The binder covered a surface made partly of helix and partly of loop, where leucines, isoleucines, prolines and aromatic rings lay among polar and charged side chains. This surface belonged to the 16S rRNA aminocarboxypropyltransferase of Candidatus Bathyarchaeota, and the binder was a 66-residue minibinder that met it with two helices. All structures and changes in binding described here were computed, and none was measured.

Target sequence: MRSETNKAFGPKLMALIMGQDDPKKCSSAKLNRFGYVREIFRFSQIPANAIVLNPLSSLVLIPQDRKFLHHGLVVVDCSWERFKEAFRTGTRGVQRRLPSLLAANPINYGKIGKLSSVEAWAAALCVMGDEKEAELILSKFKWGPNFLILNEEPLKEYSLSGNIEAVLEAERSYFSRSEAG

Starting binder: MLTPAEKMRIIIRLARLMGRAAEVYSRMRDEAKKKLSGKKRKKALELLDELYDELEKRTSEAIKAV

Co-folded model of the target and the binder:
């Protein structure tokens, strides 16, 4: 008999929606309409061992975090003010920050770390070795493939890293000077 | 022969240039929506979008060539 809990989770990519953003302009809303992303609205809906992409975390995402991936991969879609409050009191899930990457979305093209939701999921998937799924979700956006073109070298090195220090060293080698930010 | 880090520094500079162009494009598009109407607005927006698409394409080609 198959486990009902595994079949009840839906898509592993999750958006935690905590704001009143324009849903037509949000990349998570588009992916949700395609069936690639599940929307959740409360912290309690985050599965216990799901990866939560949190720019305030001191722990950078590493390839070995793939062991948590089937529990979920959560991007938080809220204002900066809500974000700080939301993560000040602690939350469920495995908190990770993405390593530095260039945004390819039209709003923040070329800015370090100003990733859209689809770019955040794609980056995490690439670091953890799921390049095909990353390509698939990016392909739903005209500009999406540019994210992989811009970040080919750092994503490759991050994905081959054996531990946290290796990811941090790769990050410093690509973004260490005044480029980090 | 460039190292991966050297390639990335060039790519960062190319991406910054494209990012500045994207900001200008966004402002010009907003101005066209506000200040033009009818067929003139439609044509202006189409030309702006075509120019932006070409610039993005050329930028991607330059990045791949690094």
């Amino acid at each position: 008999m198959r486990s009902e809990t595994n079949k009840a989770f839906g898509p592993k990519l999750m958006a935690l929606i905590m704001g009143q953003d324009d849903p037509k302009k949000c990349s998570s809303a588009k992916l949700n309409r395609f069936g690639y992303v599940r929307e959740i609205f409360r912290f309690s809906q985050i599965p216990a061992n799901a990866i939560v992409l949190n720019p305030l975390s001191s722990l950078v995402l590493i390839p070995q975090d793939r062991k948590f991936l089937h529990h979920g991969l959560v991007v938080v879609d809220c204002s900066w003010e809500r974000f700080k409050e939301a993560f000040r009191t602690g939350t469920r899930g495995v908190q990770r920050r993405l390593p530095s990457l260039l945004a390819a979305n039209p709003i923040n093209y070329g800015k370090i770390g100003k990733l859209s939701s689809v770019e955040a999921w794609a980056a995490a998937l690439c670091v953890m070795g799921d390049e095909k799924e990353a390509e698939l979700i990016l392909s739903k956006f005209k500009w999406g493939p540019n994210f992989l073109i811009l970040n080919e070298e750092p994503l490759k090195e991050y994905s081959l890293s054996g531990n946290i220090e290796a990811v941090l060293e790769a990050e410093r080698s690509y973004f260490s000077r005044s480029e980090a930010g | 022969m460039l190292t991966p880090a050297e390639k990335m520094r060039i790519i960062i500079r190319l991406a910054r240039l494209m990012g500045r162009a994207a900001e200008v494009y966004s402002r010009m598009r907003d101005e066209a929506k506000k200040k033009l109407s009818g067929k003139k607005r439609k044509k202006a927006l189409e030309l702006l979008d075509e120019l932006y698409d070409e610039l993005e394409k050329r930028t991607s080609e330059a990045i791949k060539a690094v």

On binder helix 1, Met8 lay against target Leu102, Pro154, Tyr174 and Phe175, a hydrophobic patch that binder Pro4 and Ile12 also reached. Binder Ile11 met target Leu150, binder Met18 met target Tyr109, and binder Arg16 and Glu23 formed salt bridges with target Glu179 and Lys111, respectively. On helix 2, binder Asp53 paired with target Lys142, binder Glu56 and Ser60 hydrogen-bonded to target Asn146, and binder Ile63 and Lys64 rested on target Ile149.

Each step made a change to the reference, meaning the best binder so far, which at the outset was the starting design.

The first step, A22S, left predicted binding about the same. Ala22, on binder helix 1, had only grazed target Pro106, whereas the serine hydroxyl made a hydrogen bond to that proline's backbone. A hydroxyl must give up bonds to water when it enters an interface, which may have cancelled the benefit. Alanine was retained.

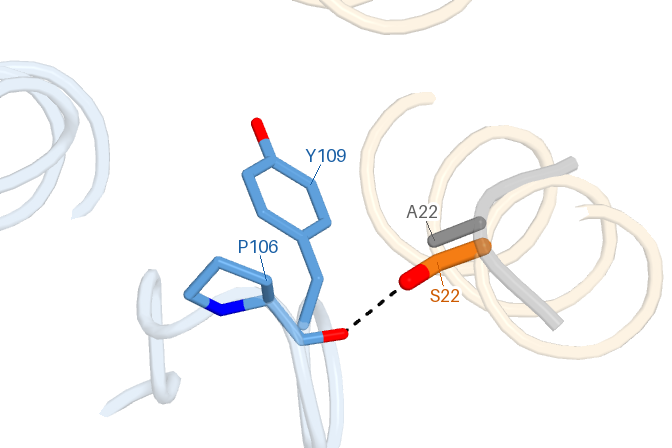
A22S is shown beside target Pro106 and Tyr109, with the old side chain in gray, the new one in orange and target residues in blue. These views use one predicted model apiece and draw its polar contacts as dashes; the text goes by what most predictions agree on, which may be fewer bonds.

I63V outperformed the starting design in silico and became the reference. On binder helix 2, isoleucine and valine both sat against target Ile149 and Leu150. Valine keeps the branched, nonpolar shape with one carbon fewer, so it may have fitted more comfortably, but the unchanged partners did not explain the gain.

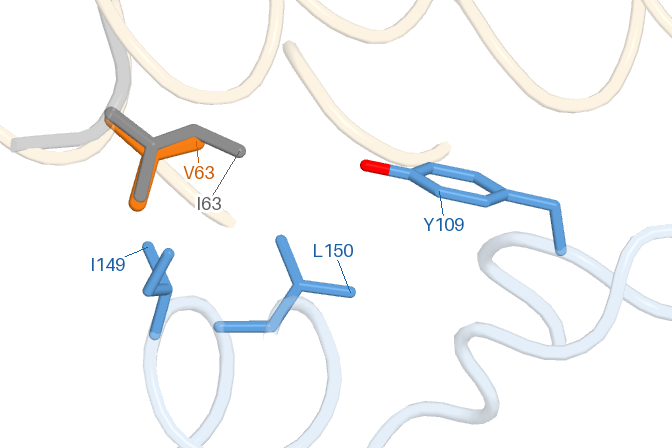
I63V is shown with target Tyr109, Ile149 and Leu150.

G19Y was predicted to weaken binding greatly and was discarded. Gly19, on binder helix 1, had been in faint contact with target Tyr109, and with tyrosine in its place the binder could not be positioned reliably on the target. Glycine has no side chain beyond a hydrogen, so it probably allowed a close approach to the target loop that a large ring obstructed.

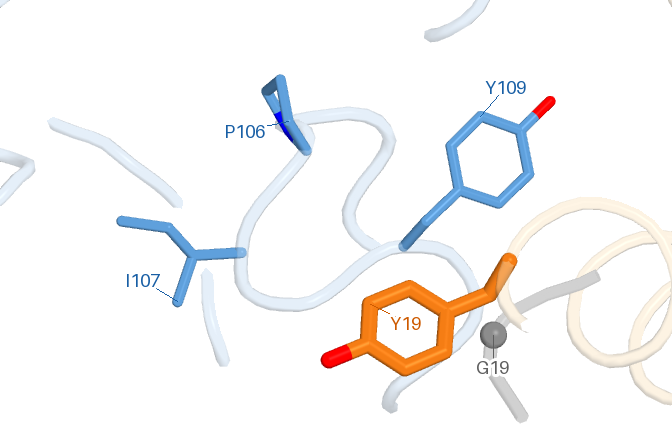
G19Y is shown near target Pro106, Ile107 and Tyr109.

With I11V, the design performed much like the reference in silico. The shorter side chain on binder helix 1 still reached target Leu150, as isoleucine had. The same substitution that helped at binder position 63 was merely tolerated here, a reminder that its value depends on the surroundings. Ile11 stayed in the binder.

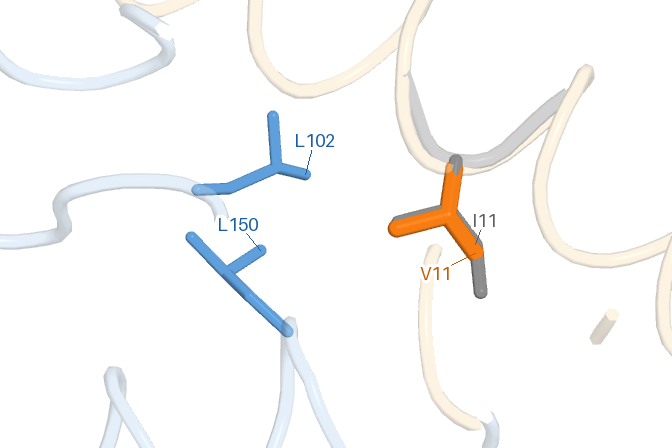
I11V appears alongside target Leu102 and Leu150.

M8F made no appreciable difference to predicted binding and was not adopted. Phenylalanine on binder helix 1 took over methionine's contacts with target Leu102, Pro154, Tyr174 and Phe175. This patch seemed to accept either a flexible sulfur-containing chain or a rigid ring, both being large and hydrophobic.

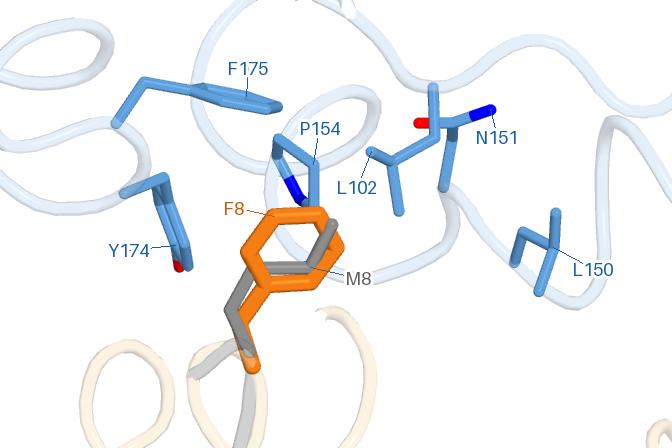
M8F is shown among target residues including Leu102, Pro154, Tyr174 and Phe175.

The next step, A5V, came out about level with the reference in silico. Ala5, early in binder helix 1, had scarcely reached target Ser173 and Tyr174, while valine settled against both. The added contact may have been offset by valine's lower preference for helices, and the change was not kept.

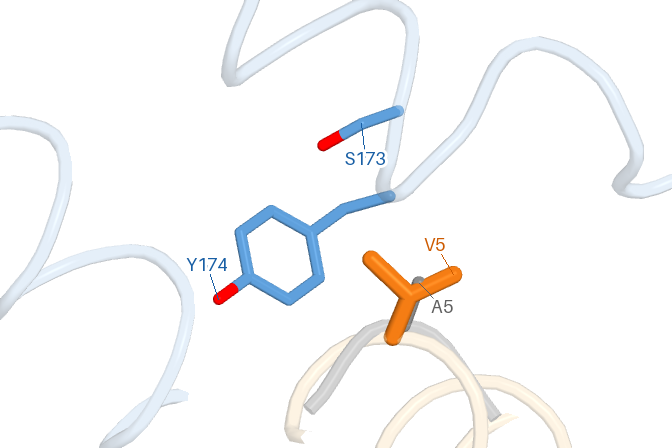
A5V is drawn next to target Ser173 and Tyr174.

Y52I underperformed in silico, so tyrosine remained. Tyr52, on binder helix 2, had only brushed target Pro106, and isoleucine made no lasting contact with the target. Aromatic rings often pair well with proline, but so light a touch hardly accounted for the loss. The tyrosine may also have supported the binder's own helical structure.

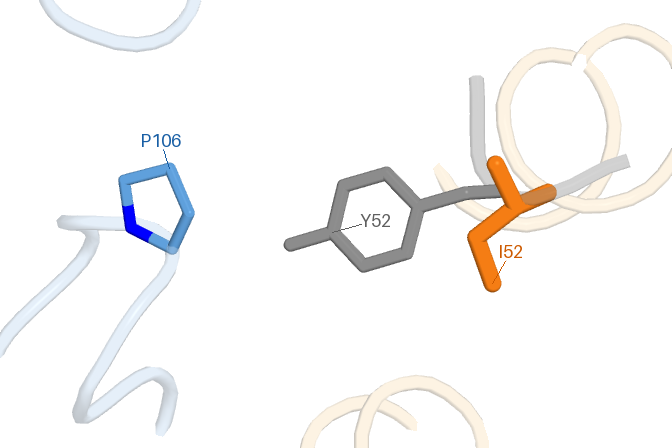
Y52I is shown with target Pro106.

K64R was predicted neither to strengthen nor to weaken binding, and lysine was kept. Near the end of binder helix 2, both residues leaned on target Ile149. Each carries its positive charge on a nonpolar stem, and that shared stem was presumably what suited an isoleucine neighbour.

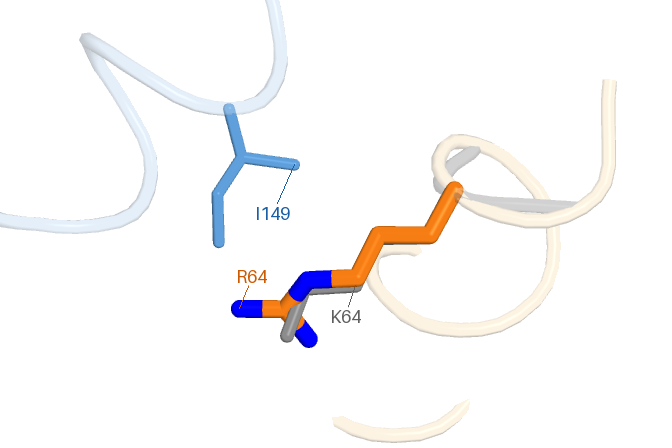
K64R appears beside target Ile149.

S26V was predicted to strengthen binding, and the reference now carried S26V/I63V. Ser26, on binder helix 1, had held no stable contact with the target, whereas valine lay against target Pro106 and Ile107. Elsewhere, binder Tyr52 came to rest properly on target Pro106, and binder Ile11 lost its contact with target Leu150. Covering a hydrophobic stretch of loop with a nonpolar side chain was the likely source of the gain, although the other shifts suggested that the binder had also settled a little differently.

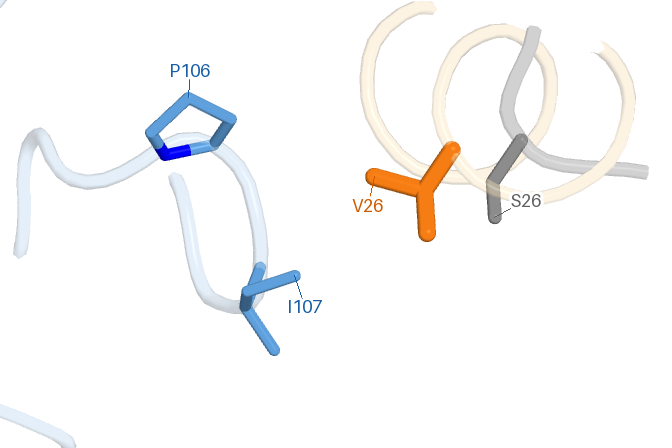
S26V is shown with target Pro106 and Ile107.

Tried on this new reference, M8F again left predicted binding essentially unchanged. The ring met target Leu102, Pro154, Tyr174 and Phe175, just as methionine did, while binder Ile12 lost touch with target Phe175. A ring thus offered no evident advantage in either background, and the binder kept Met8.

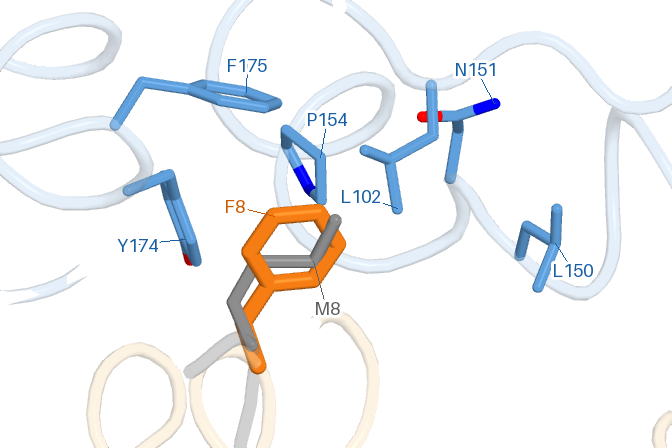
M8F is drawn with target Leu102, Leu150, Asn151, Pro154, Tyr174 and Phe175.

D53E roughly matched the reference in silico and was set aside. Asp53, on binder helix 2, had both nestled against target Lys142 and formed a salt bridge with it. Glutamate, longer by one methylene, kept only the salt bridge, suggesting that either acid could serve opposite this flexible lysine.

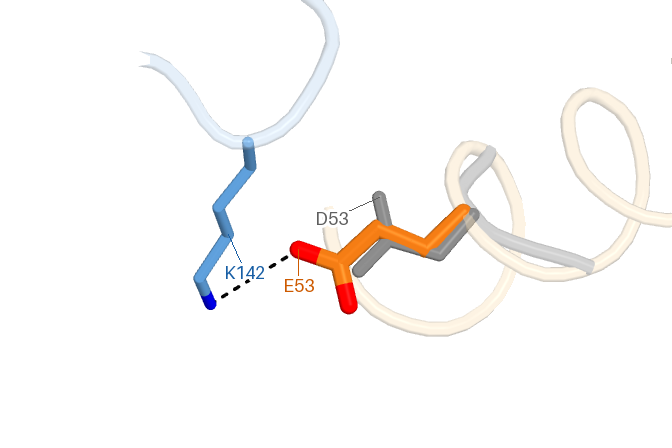
D53E is shown opposite target Lys142.

A22S, repeated in the S26V/I63V background, had little effect on predicted binding. Binder Ala22 had lightly touched target Pro106 and Tyr109, and serine once more hydrogen-bonded to the backbone of target Pro106. This time binder Val26 also lost its contact with target Ile107. The extra hydrogen bond had brought no net benefit on either occasion, so alanine stayed.

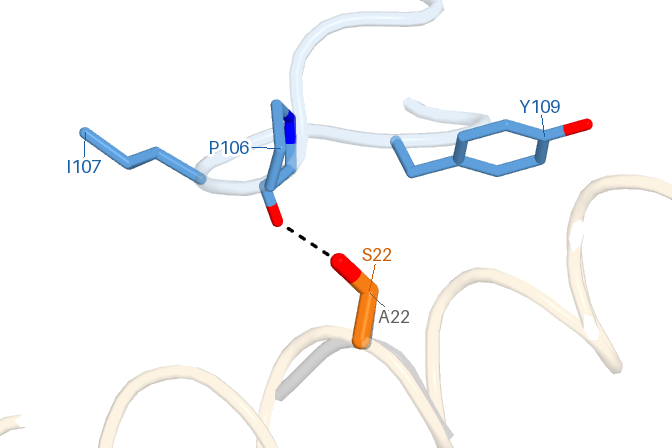
A22S appears with target Pro106, Ile107 and Tyr109.

Predicted binding held steady under R16S, which was not carried forward. Arg16, on binder helix 1, had paired with target Glu179 in the starting model, but in the current reference it lay against Gly181 at the end of the target chain. Serine found no consistent partner. The arginine's contact therefore seemed dispensable, perhaps because chain ends tend to be mobile.

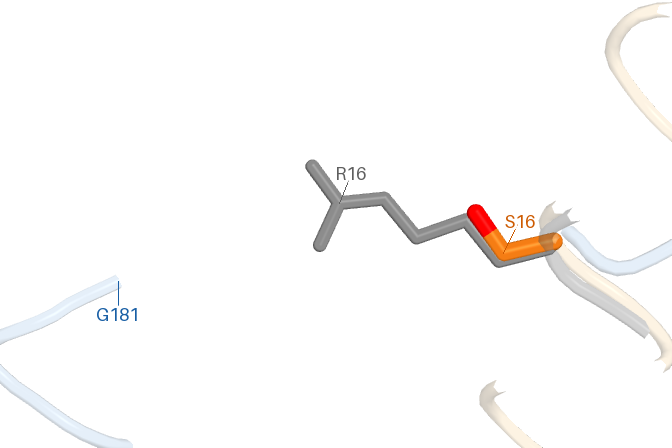
R16S is shown near target Gly181.

The charge reversal E50K was neutral in silico. Neither glutamate nor lysine at this position on binder helix 2 engaged the target in a sustained way, which probably explained why the sign of the charge mattered so little. Binder Ser60 picked up a contact with target Ile149 without evident benefit, and the reference stood.

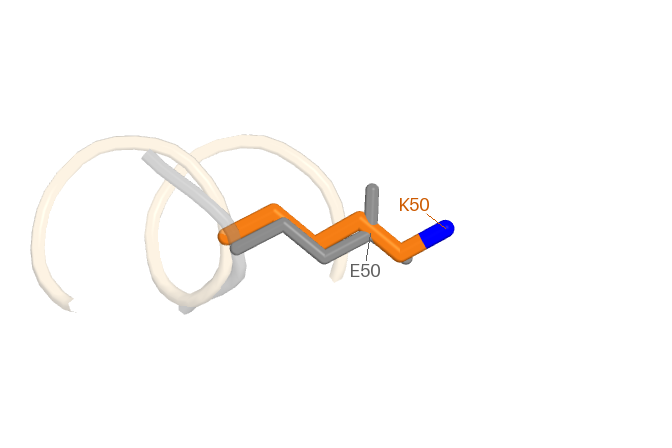
E50K is shown with no target residue close enough to be drawn.

G19I underperformed the reference by a wide margin in silico and was dropped. Where binder Gly19 had just skimmed target Tyr109, isoleucine left the complex without a dependable arrangement, so no new contacts could be assigned. Both an aromatic and a branched aliphatic side chain had now been costly here, pointing to a shortage of room. Smaller replacements such as alanine were not tested.

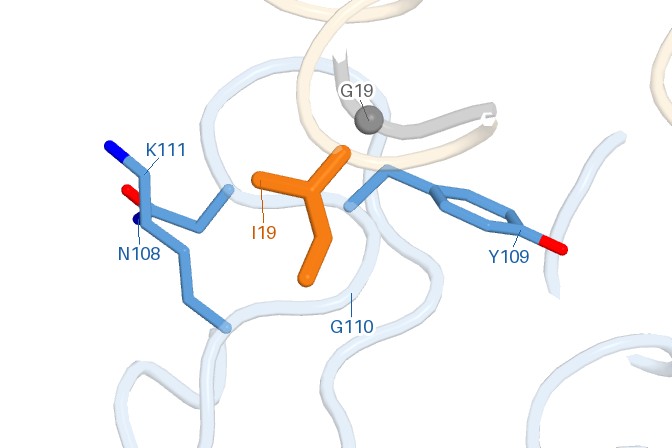
The G19I variant is laid onto the earlier design's pose, beside target Asn108, Tyr109, Gly110 and Lys111.

After S60A, predicted binding was much as before. Ser60, on binder helix 2, had hydrogen-bonded to target Asn146, while alanine made only glancing contact with target Asn146 and Ile149. Either the bond was worth little compared with bonding to water, or alanine's strong helix preference made up for it. Serine remained in the reference.

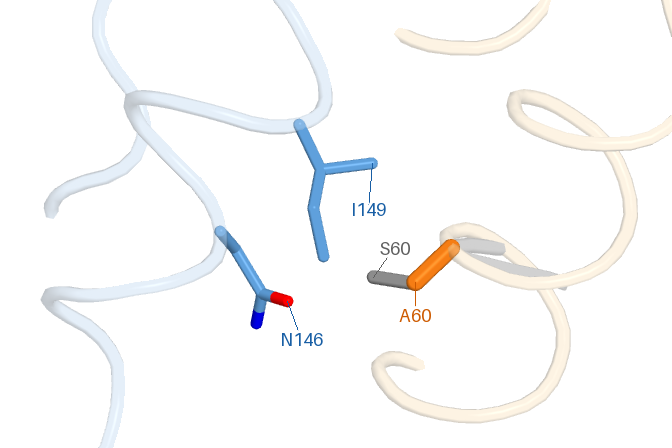
S60A is drawn with target Asn146 and Ile149.

I12R performed on a par with the reference in silico and was not retained. Ile12, on binder helix 1, had lain against target Leu102, Phe175 and Glu179. Arginine preserved the contacts with the leucine and phenylalanine and added a hydrogen bond to the backbone of target Tyr174, though it formed no salt bridge with the glutamate. Its long hydrocarbon stem apparently stood in for isoleucine.

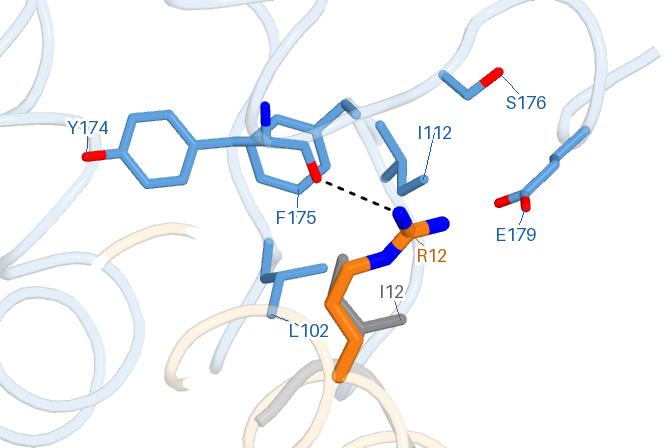
I12R is shown among target residues including Leu102, Tyr174, Phe175 and Glu179.

Y52Q was predicted to weaken binding sharply and was rejected. In this reference binder Tyr52 rested on target Pro106, and glutamine kept no regular contact with the target. The losses spread to both helices: binder Val26 parted from target Ile107, and binder Glu56 lost its packing and its hydrogen bond with target Asn146. Since neither nonpolar isoleucine nor polar glutamine had replaced it successfully, the tyrosine ring probably helped to hold this part of the interface in place.

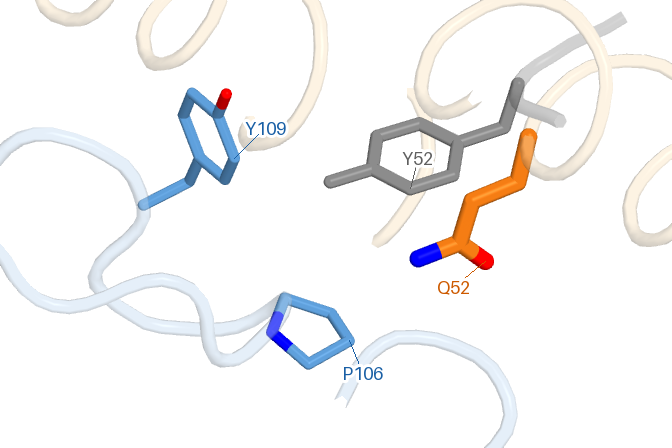
Y52Q appears with target Pro106 and Tyr109.

The best design overall was S26V/I63V, which far outperformed the starting binder in silico and had a confidently predicted interface.

Final binder: MLTPAEKMRIIIRLARLMGRAAEVYVRMRDEAKKKLSGKKRKKALELLDELYDELEKRTSEAVKAV

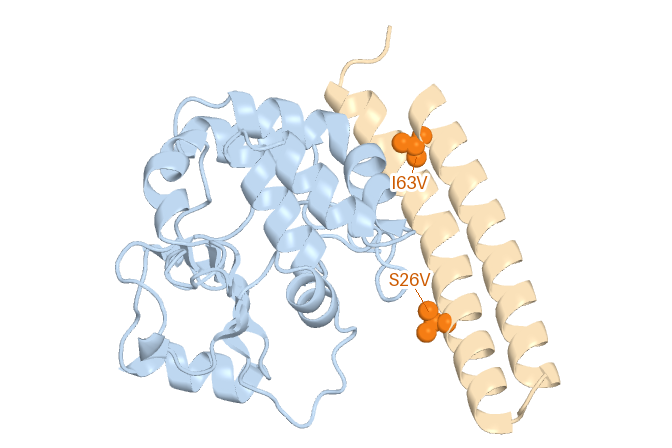
The whole final complex is shown with the target in pale blue, the binder in pale orange and the side chains changed by S26V/I63V as orange spheres.

Taken together, the predictions favored a binder that fitted closely around the target loop from Pro106 to Tyr109. That meant nonpolar valine rather than serine at binder position 26, over target Pro106 and Ile107, with tyrosine at binder position 52 beside the same proline and glycine at binder position 19 next to target Tyr109. Against target Ile149 and Leu150, they preferred valine to isoleucine at binder position 63.

The other tested parts of the modelled interface were more permissive. The patch around target Leu102 and Phe175 took a large hydrophobic residue, methionine or phenylalanine, at binder position 8, and isoleucine or arginine at binder position 12. Target Lys142 accepted either acid at binder position 53. Binder Pro4, Met18 and Glu56 also made contacts in the final model, but were never varied, so their importance remained unknown.

Above all, the predictions argued against adding bulk at binder position 19 or giving up the ring at binder position 52, even though neither residue had looked prominent in the starting interface. They gave little reward for an added hydrogen bond at binder position 12 or 22, and favored instead compact nonpolar side chains at positions 26 and 63, with the binder's Gly19 and Tyr52 left in place.